# Fitting a nanobody to a helix and a strand of a NIPSNAP protein

This site poses a mixed chemical problem. A helix presents a bulky tryptophan among polar residues, while a nearby strand offers backbone hydrogen bonds and largely polar side chains. A binder must cover the ring and repay the polar groups for any water it displaces. Our target is a NIPSNAP family protein from Hyphomicrobiales, possibly a single domain of it, and our binder is a nanobody.

Target sequence: MFVEQRTYTFRPGTMARWLKKYEADGLDLQKKHLGRPLGFFTTEFGNLHQVILMWGFDSLDDRDRRRAAMNADPAWQKYMSEIWEMGAIETQENRILKPTAFSPPLP

Starting nanobody: QVQLVESGGGLVQPGGSLRLSCAASGFTFRGSDNSWVRQAPGEGFEWVSSISAGGTTYDGDSAKGRFTTSRDDAKNTLYLQMSNLQPEDTGVYYCATLHRVSPNLYRYSWGQGTQVTVSS

In silico complex, binder last:
């Protein structure tokens, strides 16, 4: 089991617009392909203007297959084109995590 | 420093052709995802096309059948070959990239744009 944490940092004033677009048009597409959402967060302290998305995968091969299928989906390609047009995201940080033996069970 | 420099724009008559270039520097171009986006006067941005790190292209409705996106990793350059240009294609054309800046960090970067004007 691996967890991918994606942290997006936004230009000031753009995060709420991105979140609304994601919830409306992107979230269900990602759930369809990635299958195991573990959490979606904003930061309360530290670097504000960040969204954190966490996804669970059985293996790194499972992650690669699922993300490749998502990137090939025309609906996802259209969503991503709209995200390019919005221009809200400045950076994207990706981390691959393993649960510890004492971690609470993941869904 | 990351730089994306578009060139090849200009004035062309309807039905004409242009080839846009985007010279990339300051990051590992091989492995980035790249897009062409345009903005007509007084309008928002319109996605034109994208090319993945693996060379797969994705075309918007305005590009299908007329525009071809390609990349040359040896020259760190993204290209847009435009044919049968029409007045509606007039605008500023930008290259944009999702590129790695460190092992687990990616940046969305945009160039300054190149003007394309289609007018008789």
């Amino acid at each position: 089991m691996f967890v991918e944490q994606r942290t997006y940092t936004f230009r000031p004033g753009t995060m709420a617009r991105w979140l609304k677009k994601y919830e409306a048009d992107g979230l269900d597409l990602q759930k369809k392909h990635l299958g195991r959402p573990l959490g979606f967060f904003t930061t309360e302290f530290g670097n504000l203007h960040q969204v954190i998305l966490m996804w669970g995968f059985d293996s790194l091969d499972d992650r690669d297959r699922r993300r490749a299928a998502m990137n090939a989906d025309p609906a996802w390609q259209k969503y991503m084109s709209e995200i390019w047009e919005m221009g809200a995201i400045e950076t994207q940080e990706n981390r691959i995590l393993k649960p510890t033996a004492f971690s609470p069970p993941l869904p | 420093q990351v730089q994306l420099v578009e060139s090849g724009g200009g004035l062309v008559q309807p039905g004409g052709s242009l080839r846009l270039s985007c010279a990339a520097s300051g990051f590992t171009f091989r492995g980035s995802d790249n897009s062409w986006v345009r903005q007509a006067p007084g309008e928002g941005f319109e996605w034109v096309s994208s090319i993945s790190a693996g060379g797969t292209t994705y075309d918007g409705d305005s590009a299908k059948g007329r525009f071809t996106t390609s990349r040359d990793d040896a020259k760190n350059t993204l290209y847009l070959q435009m044919s049968n240009l029409q007045p509606e294609d007039t605008g500023v054309y930008y290259c944009a990239t999702l590129h790695r800046v460190s092992p687990n960090l990616y940046r969305y970067s945009w160039g300054q744009g190149t003007q394309v004007t289609v007018s008789s």

Every structure and outcome here comes from computation, and none from experiment. Residues are numbered sequentially along each chain, not by an antibody scheme.

At the start, the binder's framework residues F45 and W47 meet the target's helix at E85, while CDR3 pairs with the target's strand at E90, Q92 and N94. Each trial makes one swap in the reference, meaning the best design so far.

## Y58W

The binder's Y58, in CDR2, rests against the target's Q77. Would tryptophan here loosen the predicted grip?

No, the modelled grip tightens, and Y58W becomes the reference. W58 still lies against Q77, and its broader ring probably covers the glutamine better.

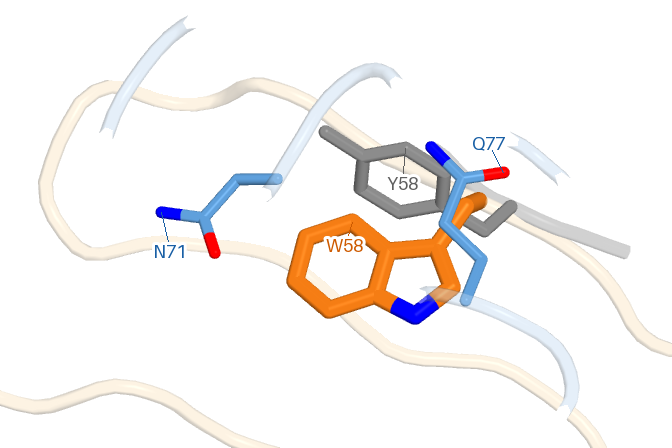
Y58W near the target's N71 and Q77, with the old side chain gray, the new one orange and target residues blue. Here and below, any dashes link polar atoms that lie close in one sampled model; some don't hold up in repeat predictions, and the text doesn't count them.

## Y108L

In CDR3, Y108 contacts the target's W84, I89 and E90, pairs backbones with E90 and hydrogen-bonds to Q92. True or false: leucine here is predicted to bind less tightly.

True, and by a wide margin. No reliable bound arrangement emerges, which suggests that hydrophobicity alone cannot replace the tyrosine.

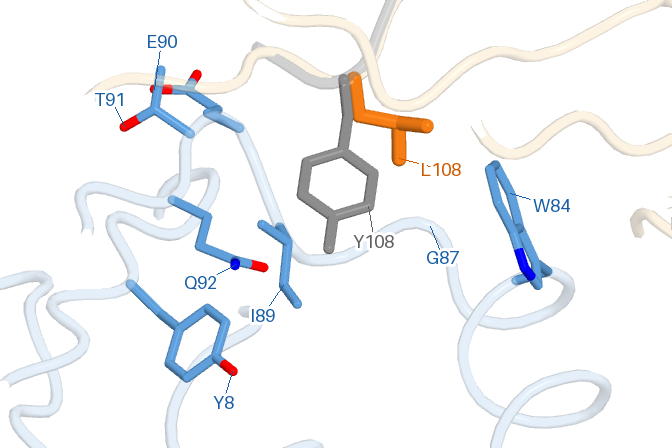
Y108L with the target's Y8, W84, G87, I89, E90, T91 and Q92.

## Y108I

The same tyrosine, spanning the target's helix and strand, now becomes isoleucine. How would you characterise the effect on the modelled bound state?

It is destabilised. I108 keeps the packing on W84 and I89 and the backbone bond to E90, but loses the bond to Q92. A branched chain probably fills this space less well than a ring.

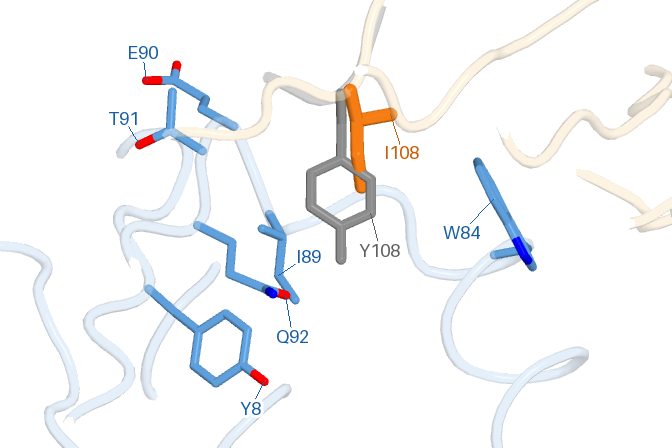
Y108I with the target's Y8, W84, I89, E90, T91 and Q92.

## L105N

The binder's L105, in CDR3, leans on the target's E93. With asparagine there, would predicted binding suffer?

Yes, it would. N105 still touches E93, but the neighbouring N104 loses its hydrogen bond to that glutamate. Leucine may help hold this stretch of loop in place.

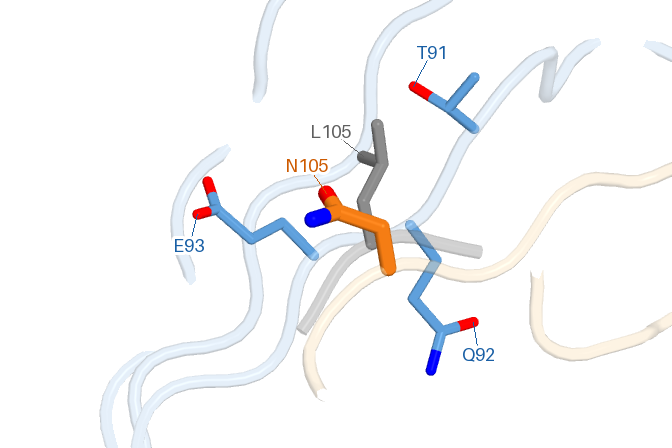
L105N beside the target's T91, Q92 and E93.

## W58T

W58 covers the target's Q77. Would you rate threonine here as positive, negative or null for predicted affinity?

Strongly negative, most likely. The model cannot place this variant with confidence. Since tryptophan improves on tyrosine, a broad ring seems to be what this position needs.

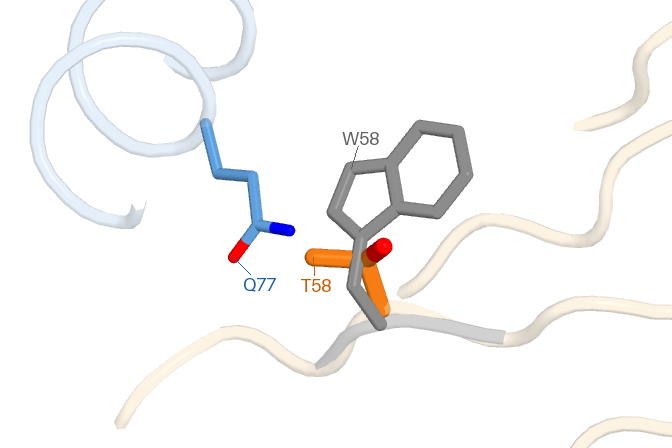
W58T laid onto the reference's pose, with the target's Q77.

## Y106W

In CDR3, Y106 pairs its backbone with the target's Q92 and sets its ring against N94. Would tryptophan cost the nanobody some of its modelled grip?

No, the predicted grip tightens, and Y106W is carried forward. The backbone pairing stays, while the ring's contact moves from N94 to Q92, perhaps the better partner.

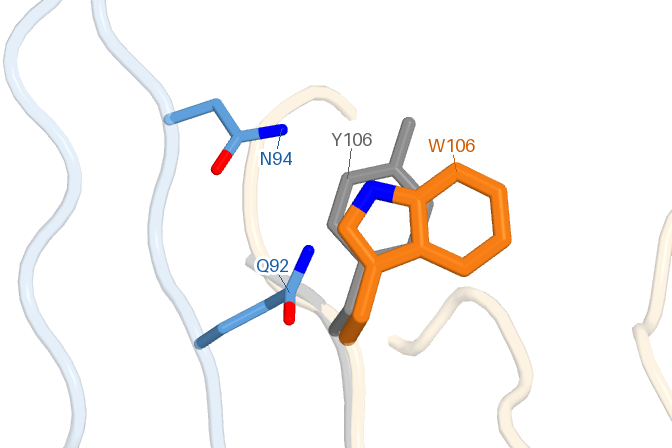
Y106W beside the target's Q92 and N94.

## W106Q

W106 now both pairs with and rests on the target's Q92. True or false: glutamine here gives weaker computed binding.

False; it is predicted to bind more tightly and becomes the reference. Q106 keeps the backbone pairing and adds a hydrogen bond to Q92, and the binder's L98 now touches Q92 too. Matching amide with amide apparently serves better than covering it with a ring.

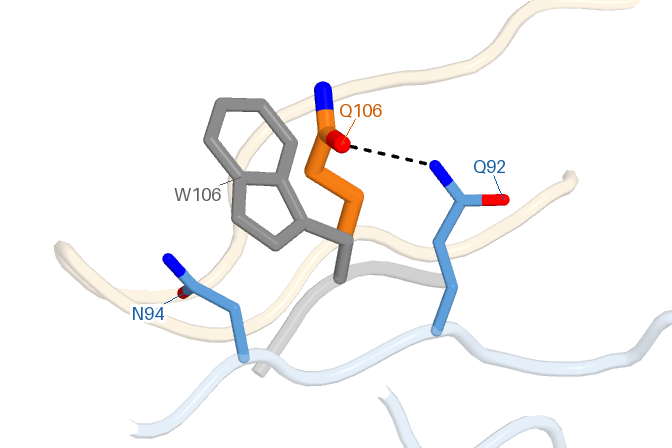
W106Q beside the target's Q92 and N94.

## Y108H

In this reference, Y108 touches the target's W84 and I89 and pairs backbones with E90. What does histidine do to the computed bound state?

It destabilises it severely. H108 keeps those contacts and even bonds to Q92, but the binder's S35 loses both its hydrogen bond and its packing with W84. The smaller, more polar ring may unsettle the fit around that tryptophan.

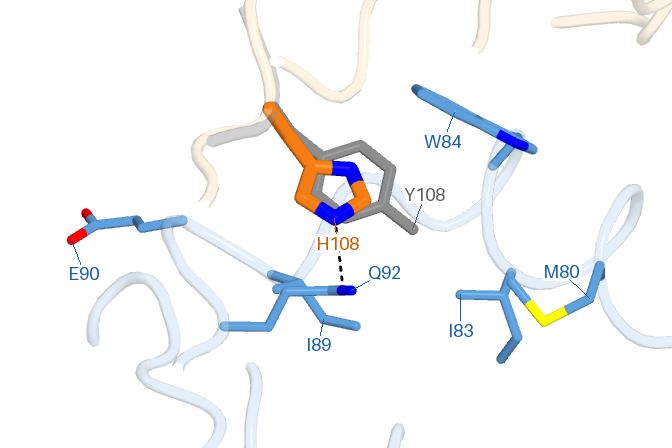
Y108H with the target's M80, I83, W84, I89, E90 and Q92.

## S35F

S35, in CDR1, touches and hydrogen-bonds to the target's W84. Would phenylalanine hurt predicted binding?

No, it holds about steady, and the reference keeps serine. F35 packs on W84 without the bond. Elsewhere in the binder, Y108 gains a hydrogen bond to W84 and S50 gains contact with it, while A96 loses contact. These changes seem to cancel.

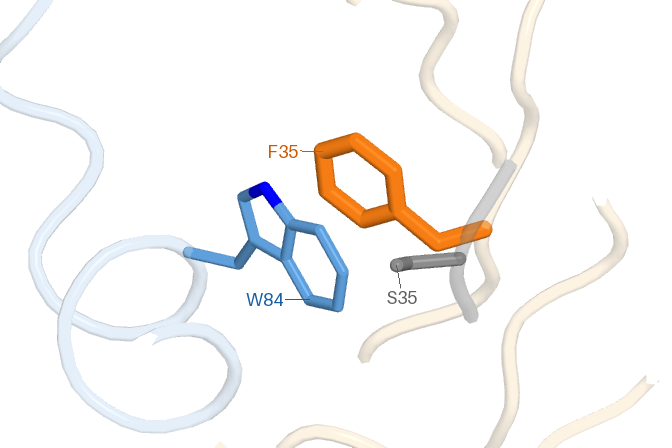
S35F beside the target's W84.

## L105D

L105 now lies against both T91 and E93 of the target. Is aspartate positive, negative or null for computed affinity?

Most likely very negative, and no dependable complex is predicted. Aspartate removes a nonpolar surface and would put negative charge near E93, which may repel it.

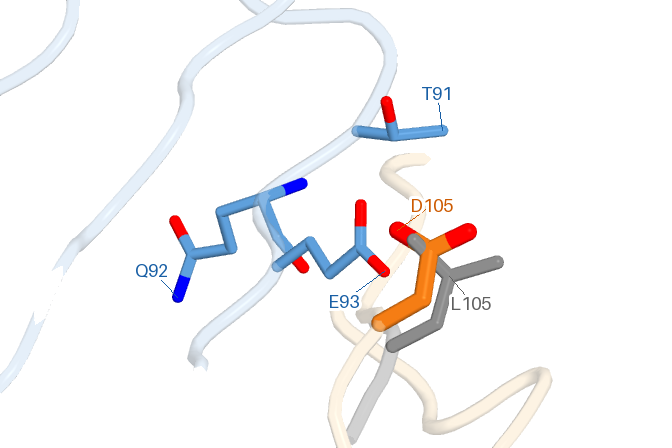
L105D laid onto the reference's pose, with the target's T91, Q92 and E93.

## L98Q

The binder's L98, in CDR3, touches the target's W84 and Q92. Would glutamine loosen the modelled grip?

Yes, the predicted grip loosens greatly. Q98 keeps only the W84 contact, the binder's W47 comes away from W84, and Q106 loses its side-chain bond to Q92. Leucine may be bracing that polar pairing.

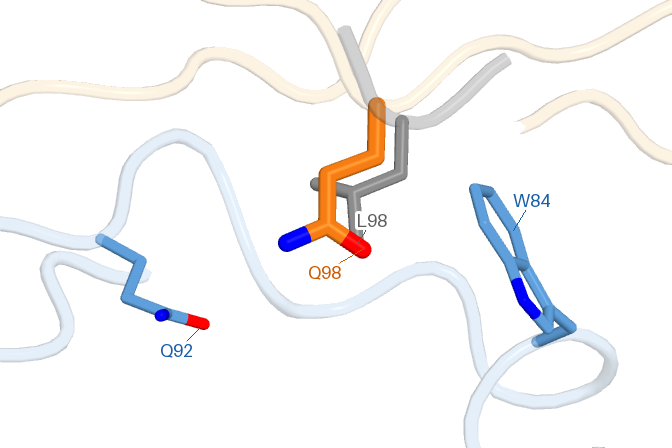
L98Q with the target's W84 and Q92.

## S50F

S50, in CDR2, only grazes the target's W84. True or false: phenylalanine here is expected to bind less tightly.

True, much less tightly in the model. F50 does pack on W84, but the binder's S35 loses its hydrogen bond there. S35F sheds that bond without harm, so crowding by the new ring may be the larger problem.

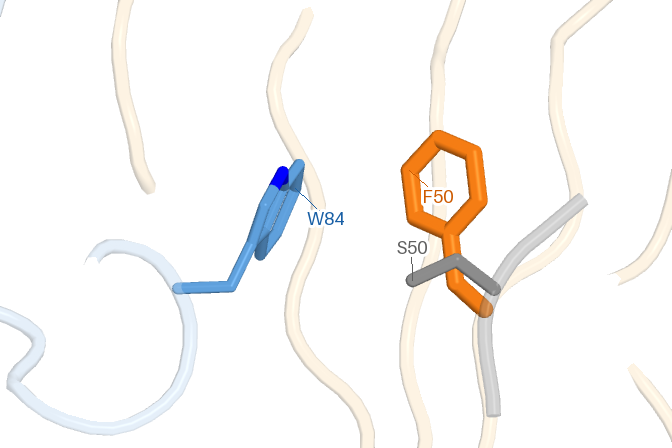
S50F beside the target's W84.

## L105W

L105, lying across the target's T91 and E93, becomes tryptophan. How does the modelled bound state respond?

It is badly destabilised, with no convincing docked structure. With asparagine and aspartate also worse, the position seems to want a nonpolar side chain of moderate size.

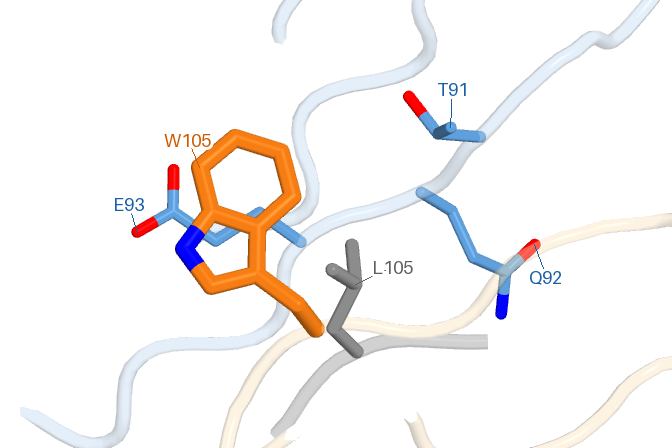
L105W beside the target's T91, Q92 and E93.

## S52Y

S52, in CDR2, makes no consistent contact with the target. Would predicted binding suffer with tyrosine there?

No, it would improve, and S52Y joins the reference. Y52 packs on the target's Q77 and hydrogen-bonds to both Q77 and W84, while the binder's W58 gains contact with P74. Tyrosine probably has the length to bridge a gap that serine leaves open.

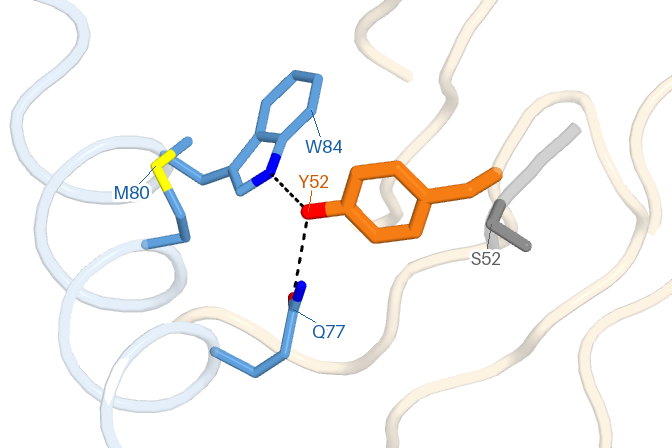
S52Y with the target's Q77, M80 and W84.

## L98Q with Y52 present

In the updated reference, L98 rests only on the target's Q92. Is glutamine positive, negative or null for predicted affinity in this setting?

Strongly negative again, most likely. Q98 touches W84 instead of Q92, Q106 loses its side-chain bond to Q92, and the binder's N104 loses a bond to the backbone of the target's N94. The disturbance appears to spread along CDR3.

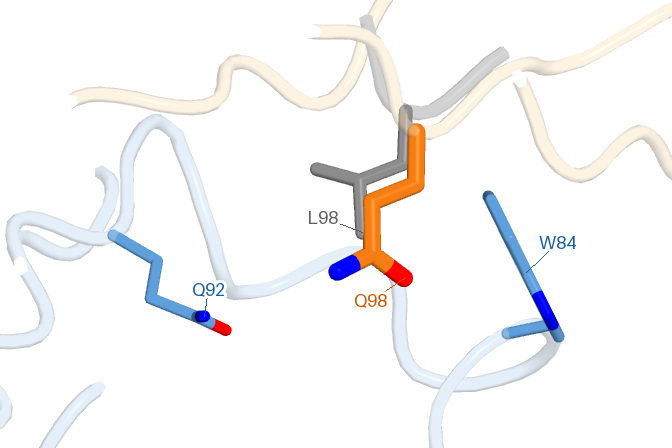
L98Q with the target's W84 and Q92.

## A96V

A96, at the base of CDR3, touches the target's W84. Would valine weaken the computed grip?

No, the predicted grip stays about the same, and alanine remains. V96 keeps the contact, while the binder's D33 and V37 newly touch the target's W84 and E85, respectively. The contacts do not explain why this brings no gain.

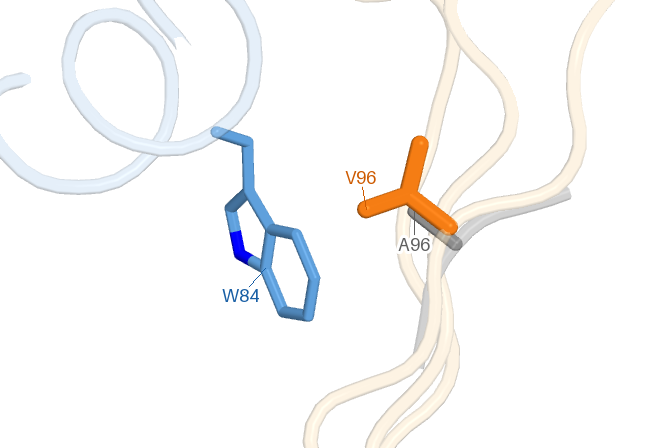
A96V beside the target's W84.

## L98N

L98, still against the target's Q92, becomes asparagine. True or false: this variant is modelled as binding less tightly.

True, with a large predicted loss. Like glutamine, N98 contacts W84 and leaves Q92, and the binder's L105 comes off the target's T91. An amide seems unable to support the loop as leucine does.

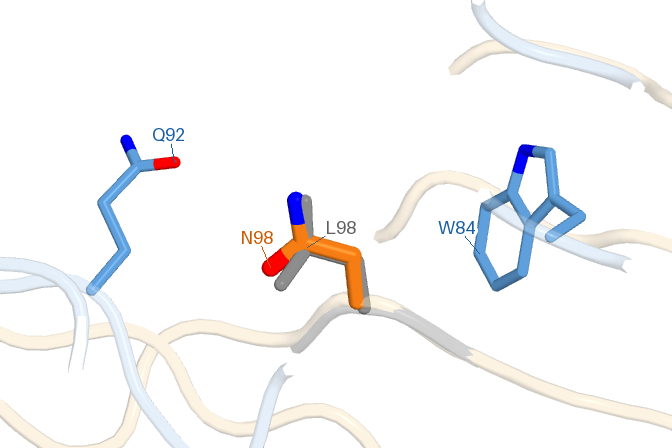
L98N with the target's W84 and Q92.

## Y108D

Y108 still packs on the target's W84 and I89 and pairs backbones with E90. What would aspartate do to the predicted bound state?

It is heavily destabilised, and the model finds no trustworthy placement. Aspartate removes the ring and would bring a charge into nonpolar surroundings near the acidic E90, both probably costly.

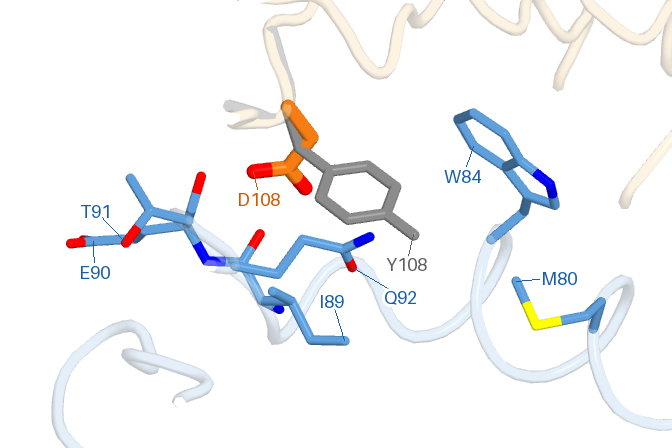
Y108D laid onto the reference's pose, with the target's M80, W84, I89, E90, T91 and Q92.

## What this target wants

The best design overall carries S52Y/Y58W/Y106Q, with position 106 reached by way of tryptophan. It is predicted to bind far better than the start, through a confidently modelled interface.

Final nanobody: QVQLVESGGGLVQPGGSLRLSCAASGFTFRGSDNSWVRQAPGEGFEWVSSIYAGGTTWDGDSAKGRFTTSRDDAKNTLYLQMSNLQPEDTGVYYCATLHRVSPNLQRYSWGQGTQVTVSS

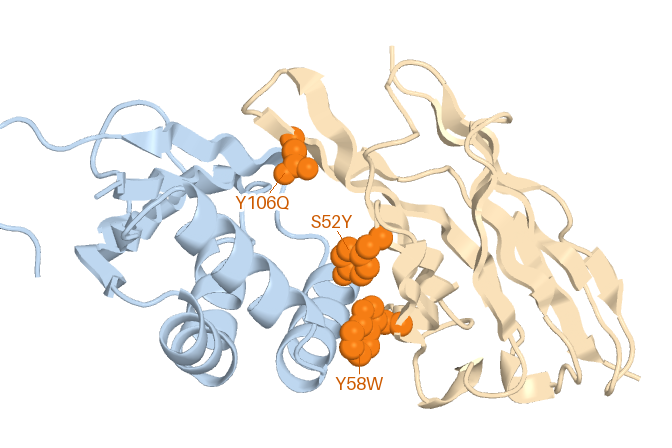
The final complex, with the target pale blue, the binder pale orange and side chains that differ from the start as orange spheres.

On the helix side, the predictions favor large aromatic residues in the binder: W58 against the target's A72, P74 and Q77, and Y52 bonding to Q77 and W84. The binder's Y108, against W84 and I89, outperforms leucine, isoleucine, histidine and aspartate. More bulk around W84 is not rewarded in itself, since S35F and A96V change little and S50F does much worse.

Along the strand, the favored design pairs binder positions 104, 106 and 108 with the backbone of the target's N94, Q92 and E90. It uses glutamine at 106 to bond with Q92, flanked by leucines at 98 and 105. The binder's F45, W47, N104 and R107 also make contacts, but their preferences are untested.

The predictions argue against shrinking the rings at 58 and 108, putting amides at 98 or 105, placing aspartate at 105 or 108, and adding phenylalanine at 50 or tryptophan at 105.